Designing a nanobody against a plasmid stabilization system protein

The target is a plasmid stabilization system protein from Hyphomicrobiales.

Target sequence: MKYTVLFSDDAEEDVAELLEYLVPAAGEKVAKRYVDRLIDYCYSFETFPERGVFSNKRPGLRLVGYRRKATIAFQVKGDVVVIARIFHRGRNIDFGDASSDLD

Starting nanobody, numbered sequentially along the chain: EVQLLESGGGEVQPGGSLRLSCAASGFLFQYYAMSWYRQAPGKQREWVSTISMSGRTEYAESVKGRFTISRDNAKNTLYLQMSSLRAEDTAVYYCAKPASQSYVSDPDDIAYWGQGTLVTVKP

Co-folded model of the target and the binder:
Amino acid sequence: MKYTVLFSDDAEEDVAELLEYLVPAAGEKVAKRYVDRLIDYCYSFETFPERGVFSNKRPGLRLVGYRRKATIAFQVKGDVVVIARIFHRGRNIDFGDASSDLD
Amino acid sequence: EVQLLESGGGEVQPGGSLRLSCAASGFLFQYYAMSWYRQAPGKQREWVSTISMSGRTEYAESVKGRFTISRDNAKNTLYLQMSSLRAEDTAVYYCAKPASQSYVSDPDDIAYWGQGTLVTVKP
């Protein structure tokens, strides 16, 4: 069975913010490659989307890690996977609360 | 440096059509929502339409059903297909890149503007 994968507006903003963080840190080529792979990983949820762990605060919301630096929050609603948020663990700001629980 | 260059404006009769283009450079275009705004003489700039990174589209009520926003990420180009044009569509049309992708209908969230292309709908 194939699911339709959609990004929420918040998740698209999270992608752009991640890109804007990564470009000065690693250069455009490396940042683009990382972000493209992250997006491709999100689209891979079109098959076998029932992965990760459920959030204890939001019914039906799942959390899955990506390369130990990002967490993808998503829901499976019928035949649609909605990517709700993408959080990252960059080294400039404390993310230690929810992200360290998931890693 | 971010550059946005609009083209495709001109004079058209009521009921006519135009296609605007915006050539973008200096940023990773494919990862950003992009918007069209317009400014009629003596008025504030107003939001027209937005297309998200993933291709979702939104339109101001005044243009729904008449205008279609699209993008070509391979060419770094944003488009606005305008049809059934009316006198009130006369304005300078601007391509806009947001500072934030959320709710790009607010001009205060726009980081960069093009120089604009004039659309005149003759009476």

All structures and binding outcomes described here are computed predictions, and none comes from an experiment.

The first variant, Y31W, replaces Tyr31 in the binder's CDR1 loop with the larger tryptophan. The starting design has no reliable placement on the target, so the tyrosine has no contacts that can be assigned. The change is predicted to weaken binding. The variant's placement is also uncertain, which leaves no structural explanation, and the starting design remains the running best.

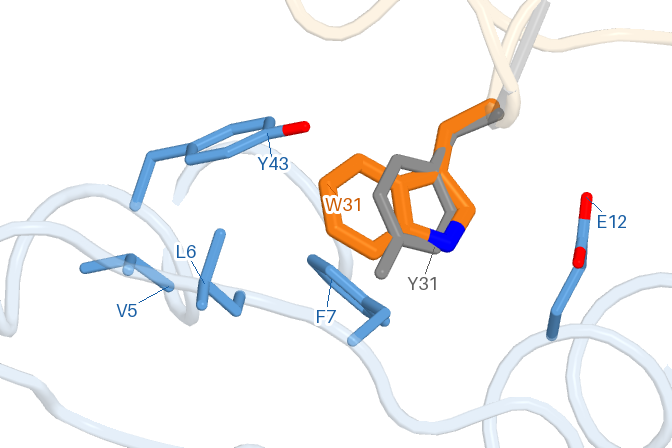
Y31W near target Phe7, Glu12 and Tyr43, with the old binder laid onto the new pose, the old side chain gray, the new one orange and target residues blue. In every panel, a dashed line is a polar contact in that particular model; only those that persist from model to model count as bonds in the text.

S54D puts a negative charge in place of Ser54 in the binder's CDR2, whose partners are likewise unknown. This variant is inferior by the score. The model again settles on no dependable complex from which to read a cause, and the serine stays.

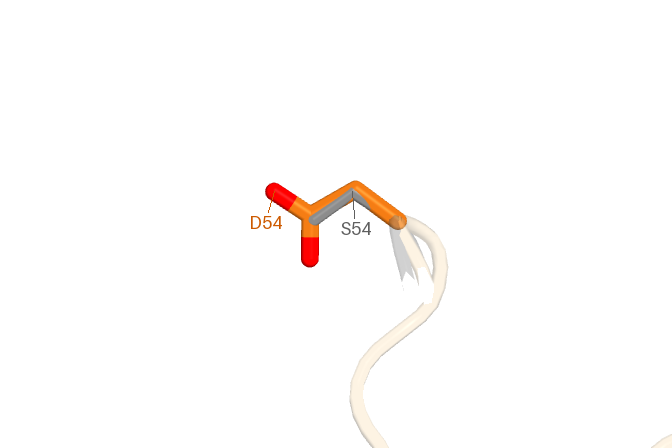
S54D, with the old binder laid onto the new pose and no target residue close enough to draw.

D109S removes a negative charge from the binder's CDR3, where Asp109 has no assignable contacts. The variant is predicted to bind far more tightly and becomes the running best. The nanobody now has a defined position on the target, yet Ser109 makes no steady contact there. The effect is probably indirect: losing the carboxylate may alter the loop's shape or ease repulsion from an acidic target surface.

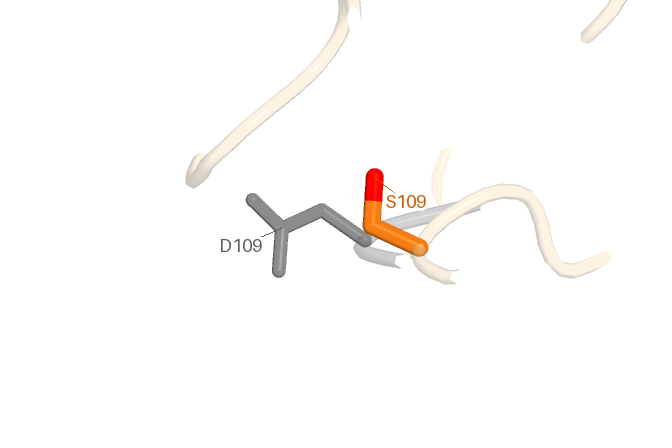
D109S, with no target residue near enough to be shown.

Built on this design, Q30L exchanges the binder's polar Gln30 for a hydrophobic leucine. The glutamine, in CDR1, only grazes target Lys32 and Asp36. The change is predicted to be strongly deleterious and is dropped. The complex can no longer be modelled with confidence. Leucine may be a poor neighbor for two charged residues, although such light contacts hardly explain so large an effect.

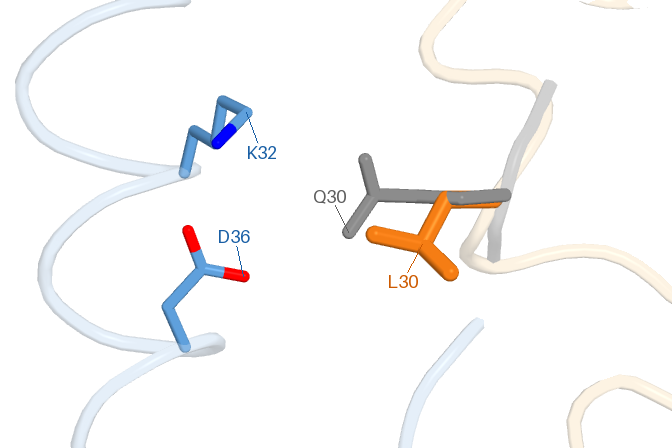
Q30L beside target Lys32 and Asp36.

Y31H returns to binder Tyr31, which in the running best lies against Leu19, Lys32, Val35 and Ile39 on the target's helices and forms a hydrogen bond with Asp36. Histidine is predicted to weaken binding greatly, and the variant has no trustworthy placement. The smaller, more polar ring probably cannot both cover the hydrophobic patch and reach the aspartate.

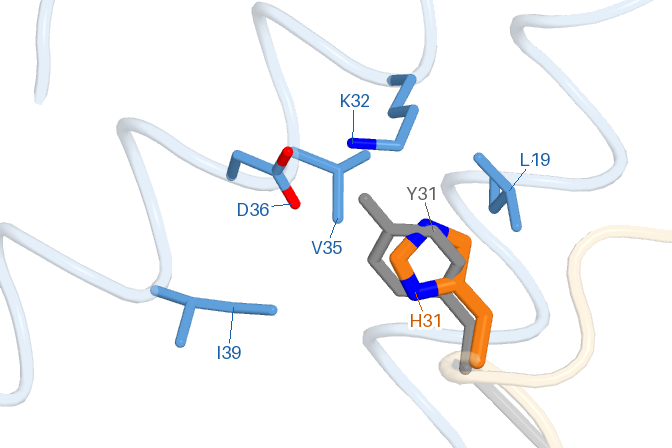
Y31H laid onto the earlier design's pose, with target Leu19, Lys32, Val35, Asp36 and Ile39.

Next along CDR1, Y32T shortens binder Tyr32, which forms a hydrogen bond with target Glu20. The variant is predicted to bind more weakly and is set aside. Thr32 has no consistent partner, and the nanobody shifts on the target. Threonine also carries a hydroxyl, but presumably holds it too close to the backbone to reach the glutamate.

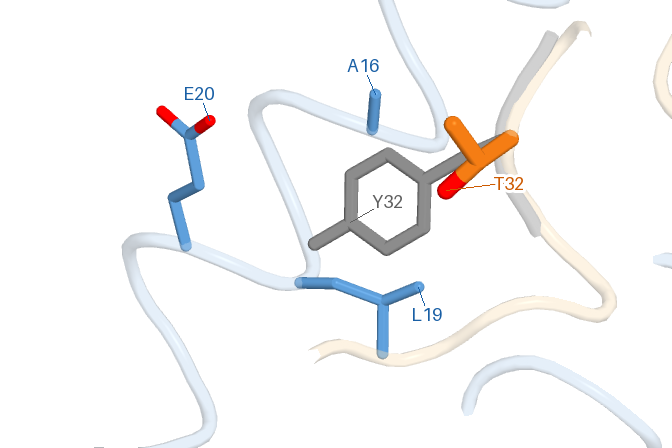
Y32T with target Ala16, Leu19 and Glu20.

Y31W is now made in the design carrying D109S, where binder Tyr31 has its hydrophobic contacts and its bond to target Asp36. By the score, the result is far inferior to the running best. No reliable complex emerges. Tryptophan offers ample nonpolar surface, but it has a different shape and no hydroxyl, which suggests that fit matters more here than bulk.

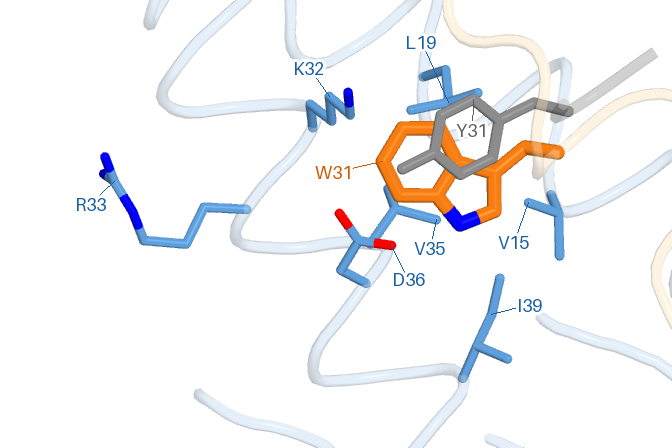
Y31W among target Val15, Leu19, Lys32, Val35, Asp36 and Ile39.

Y31F keeps the ring of binder Tyr31 and removes only its hydroxyl, the group suited to bonding with target Asp36. The change is predicted to be very harmful, and the binder's position again becomes uncertain. Since phenylalanine could make much the same nonpolar contacts, this comparison points to the hydrogen bond as an important part of the tyrosine's role. Tyr31 is retained.

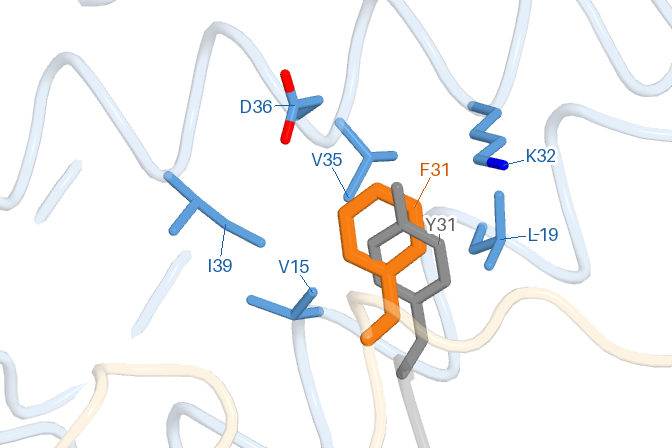
Y31F among target Val15, Leu19, Lys32, Val35, Asp36 and Ile39.

S105R introduces a positive charge at Ser105 of the binder's CDR3, a residue with no lasting target contact. It is predicted to strengthen binding, and the running best becomes D109S+S105R. Arg105 has no steady partner either, but binder Leu28 in CDR1 now rests against target Lys32. A small adjustment of the complex or long-range attraction to the acidic target could account for the gain.

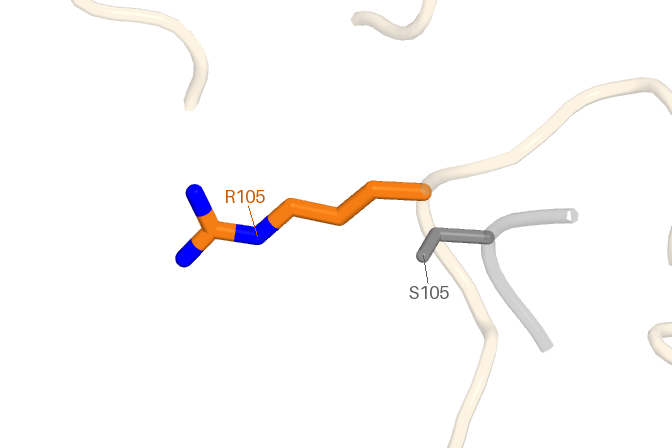
S105R, with no target residue within drawing distance.

S52G removes the side chain of Ser52 in the binder's CDR2, a hydrogen-bond partner of target Glu12. The change is predicted to be deleterious and is not kept. Gly52 only brushes Glu12, and other contacts rearrange. Binder Arg56 loses a salt bridge to Glu12, binder Gln101 loses a backbone hydrogen bond to target Glu13, and binder Glu58 approaches the like charge of target Asp9. Binder Ser100 and Gln101 gain contacts with target Glu20 and Glu17, respectively, but these apparently do not make up for the disturbed polar network.

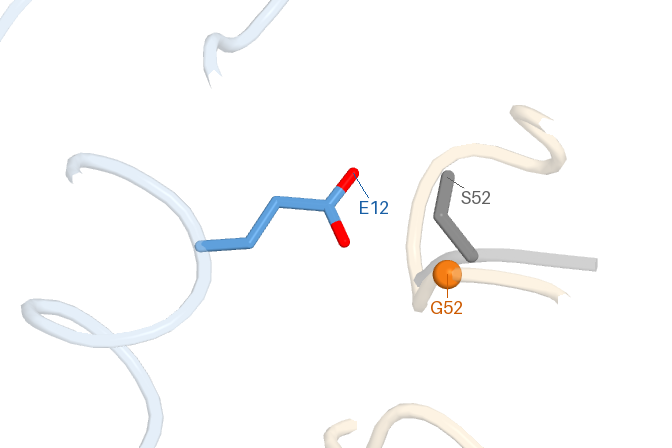
S52G next to target Glu12.

S102Y places an aromatic ring at Ser102 of the binder's CDR3, which makes glancing contact with target Glu13. This variant is predicted to bind much more weakly and is discarded. Its placement is too uncertain to yield contacts. A rigid, uncharged ring may be hard to accommodate beside this acidic stretch of helix.

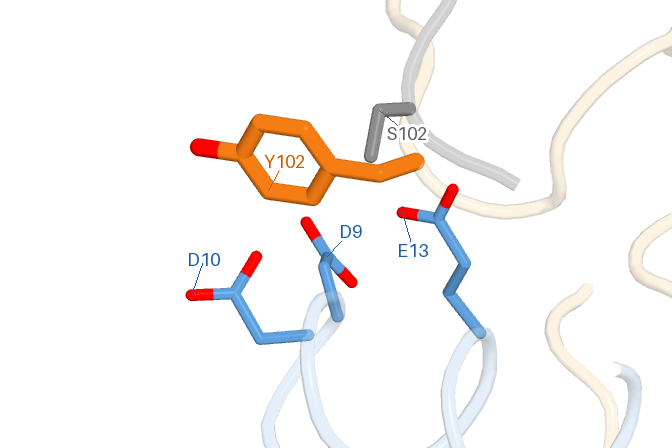
S102Y near target Asp9, Asp10 and Glu13.

Y31W is next combined with D109S+S105R, in which binder Tyr31 still covers the hydrophobic patch and bonds to target Asp36. The change is predicted to weaken binding sharply, and confidence in the complex is lost. Arg105 evidently does nothing to relax the apparent need for tyrosine's shape and hydroxyl, and the running best stands.

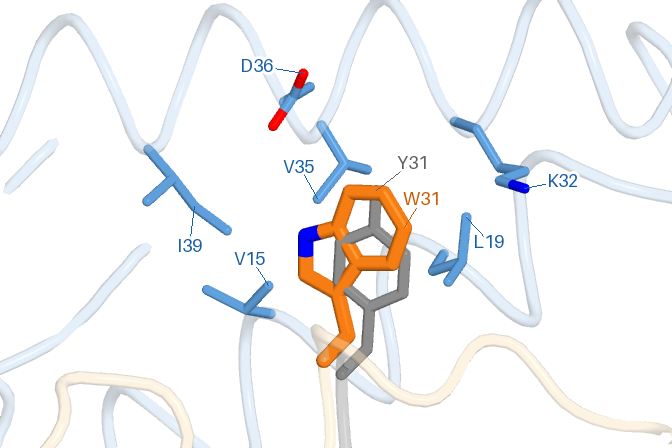
Y31W with target Val15, Leu19, Lys32, Val35, Asp36 and Ile39.

M53T alters Met53 in the binder's CDR2, which nestles against target Glu12, Val15 and Ile39 and makes a backbone hydrogen bond to Glu12. The variant is far inferior by the score and cannot be placed reliably. Short, branched threonine probably fails to fill the space that the flexible methionine reaches, so Met53 stays.

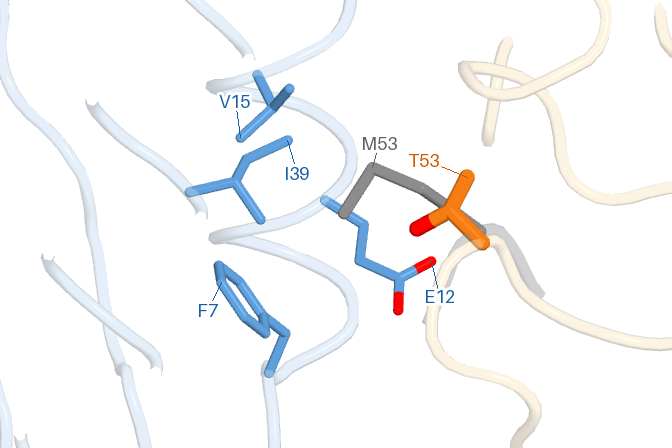
M53T laid onto the earlier design's pose, with target Phe7, Glu12, Val15 and Ile39.

S102R revisits binder Ser102 and its marginal contact with target Glu13. The change is predicted to be beneficial, making D109S+S105R+S102R the running best. Arg102 forms a salt bridge with target Asp10 and lies along Glu13, although it also comes near the positive target Arg85. Elsewhere, binder Tyr32 gains contact with target Leu19, and binder Gln101 with target Glu12. Arginine and tyrosine are both large, so their opposite outcomes here likely reflect charge and flexibility.

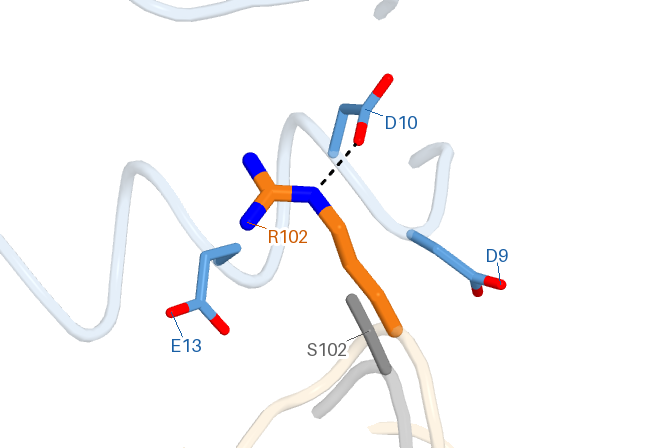
S102R near target Asp9, Asp10 and Glu13.

Q30E gives a negative charge to binder Gln30, still in light contact with target Lys32 and Asp36. It is predicted to be neutral and is not carried forward. Glu30 forms a salt bridge with Lys32 but sits close to Asp36, so attraction and repulsion may cancel. Unlike leucine, glutamate preserves the shape and polar character of glutamine, which may be why it is tolerated.

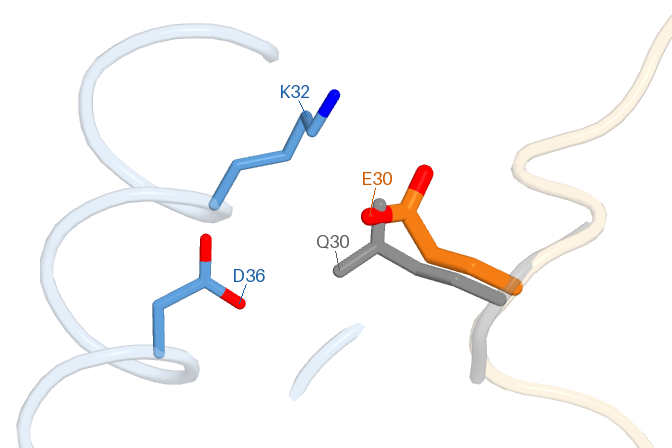
Q30E beside target Lys32 and Asp36.

S54K lengthens binder Ser54, which touches Phe7 on a target strand and holds target Glu12 through backbone and side-chain hydrogen bonds. Lysine is predicted to be highly harmful and is rejected. Lys54 contacts target Phe7 and Tyr43, but the bonds to Glu12 disappear, as does the contact between binder Tyr32 and target Leu19. Aspartate also fared poorly here in the starting design, so the position seems to need a small hydrogen-bond donor more than either charge.

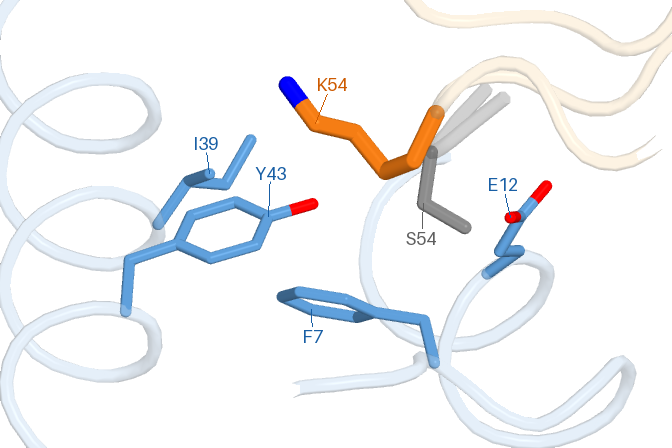
S54K with target Phe7, Glu12, Ile39 and Tyr43.

The best design overall is D109S+S105R+S102R, with all three changes in CDR3. It is predicted to bind far more tightly than the starting nanobody, and its interface is modelled with confidence.

Final sequence: EVQLLESGGGEVQPGGSLRLSCAASGFLFQYYAMSWYRQAPGKQREWVSTISMSGRTEYAESVKGRFTISRDNAKNTLYLQMSSLRAEDTAVYYCAKPASQRYVRDPDSIAYWGQGTLVTVKP

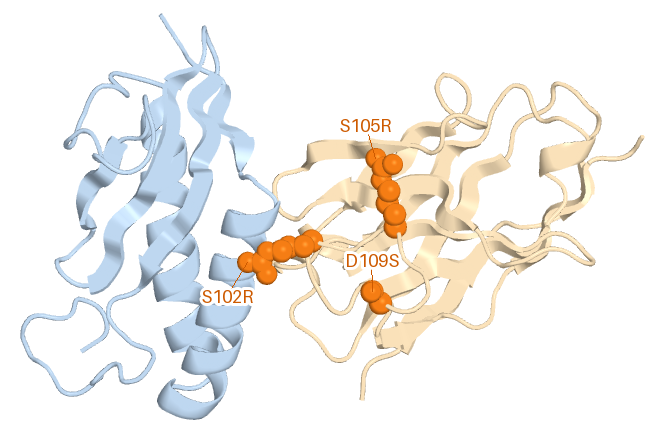
The whole final complex, with the target pale blue, the binder pale orange and the side chains changed by D109S+S105R+S102R as orange spheres.

For this target, the predictions favor a binder that covers a hydrophobic patch on the helices and supplies partners for the acidic residues around it. In CDR1, binder Tyr31 does both, with its ring against target Leu19, Val35 and Ile39 and a hydrogen bond to Asp36. Binder Tyr32 reaches target Glu20, while binder Leu28 adds contact with target Leu19, Glu28 and Lys32. In CDR2, the long nonpolar Met53 meets target Phe7, Val15 and Ile39, the flanking Ser52 and Ser54 bond to target Glu12, and binder Arg56 pairs with target Asp9.

In CDR3, the predictions favor a flexible positive residue at 102 facing target Asp10, alongside binder Gln101 against target Glu12 and Glu13. They also favor arginine at 105 and serine over aspartate at 109, though neither has a steady target contact. The binder changes to avoid are other aromatic rings at 31, shorter side chains at 32, 52 or 53, leucine at the polar position 30, tyrosine at 102, and a charge of either sign at 54. Added positive charge appears to help only where it leaves the existing hydrogen bonds intact.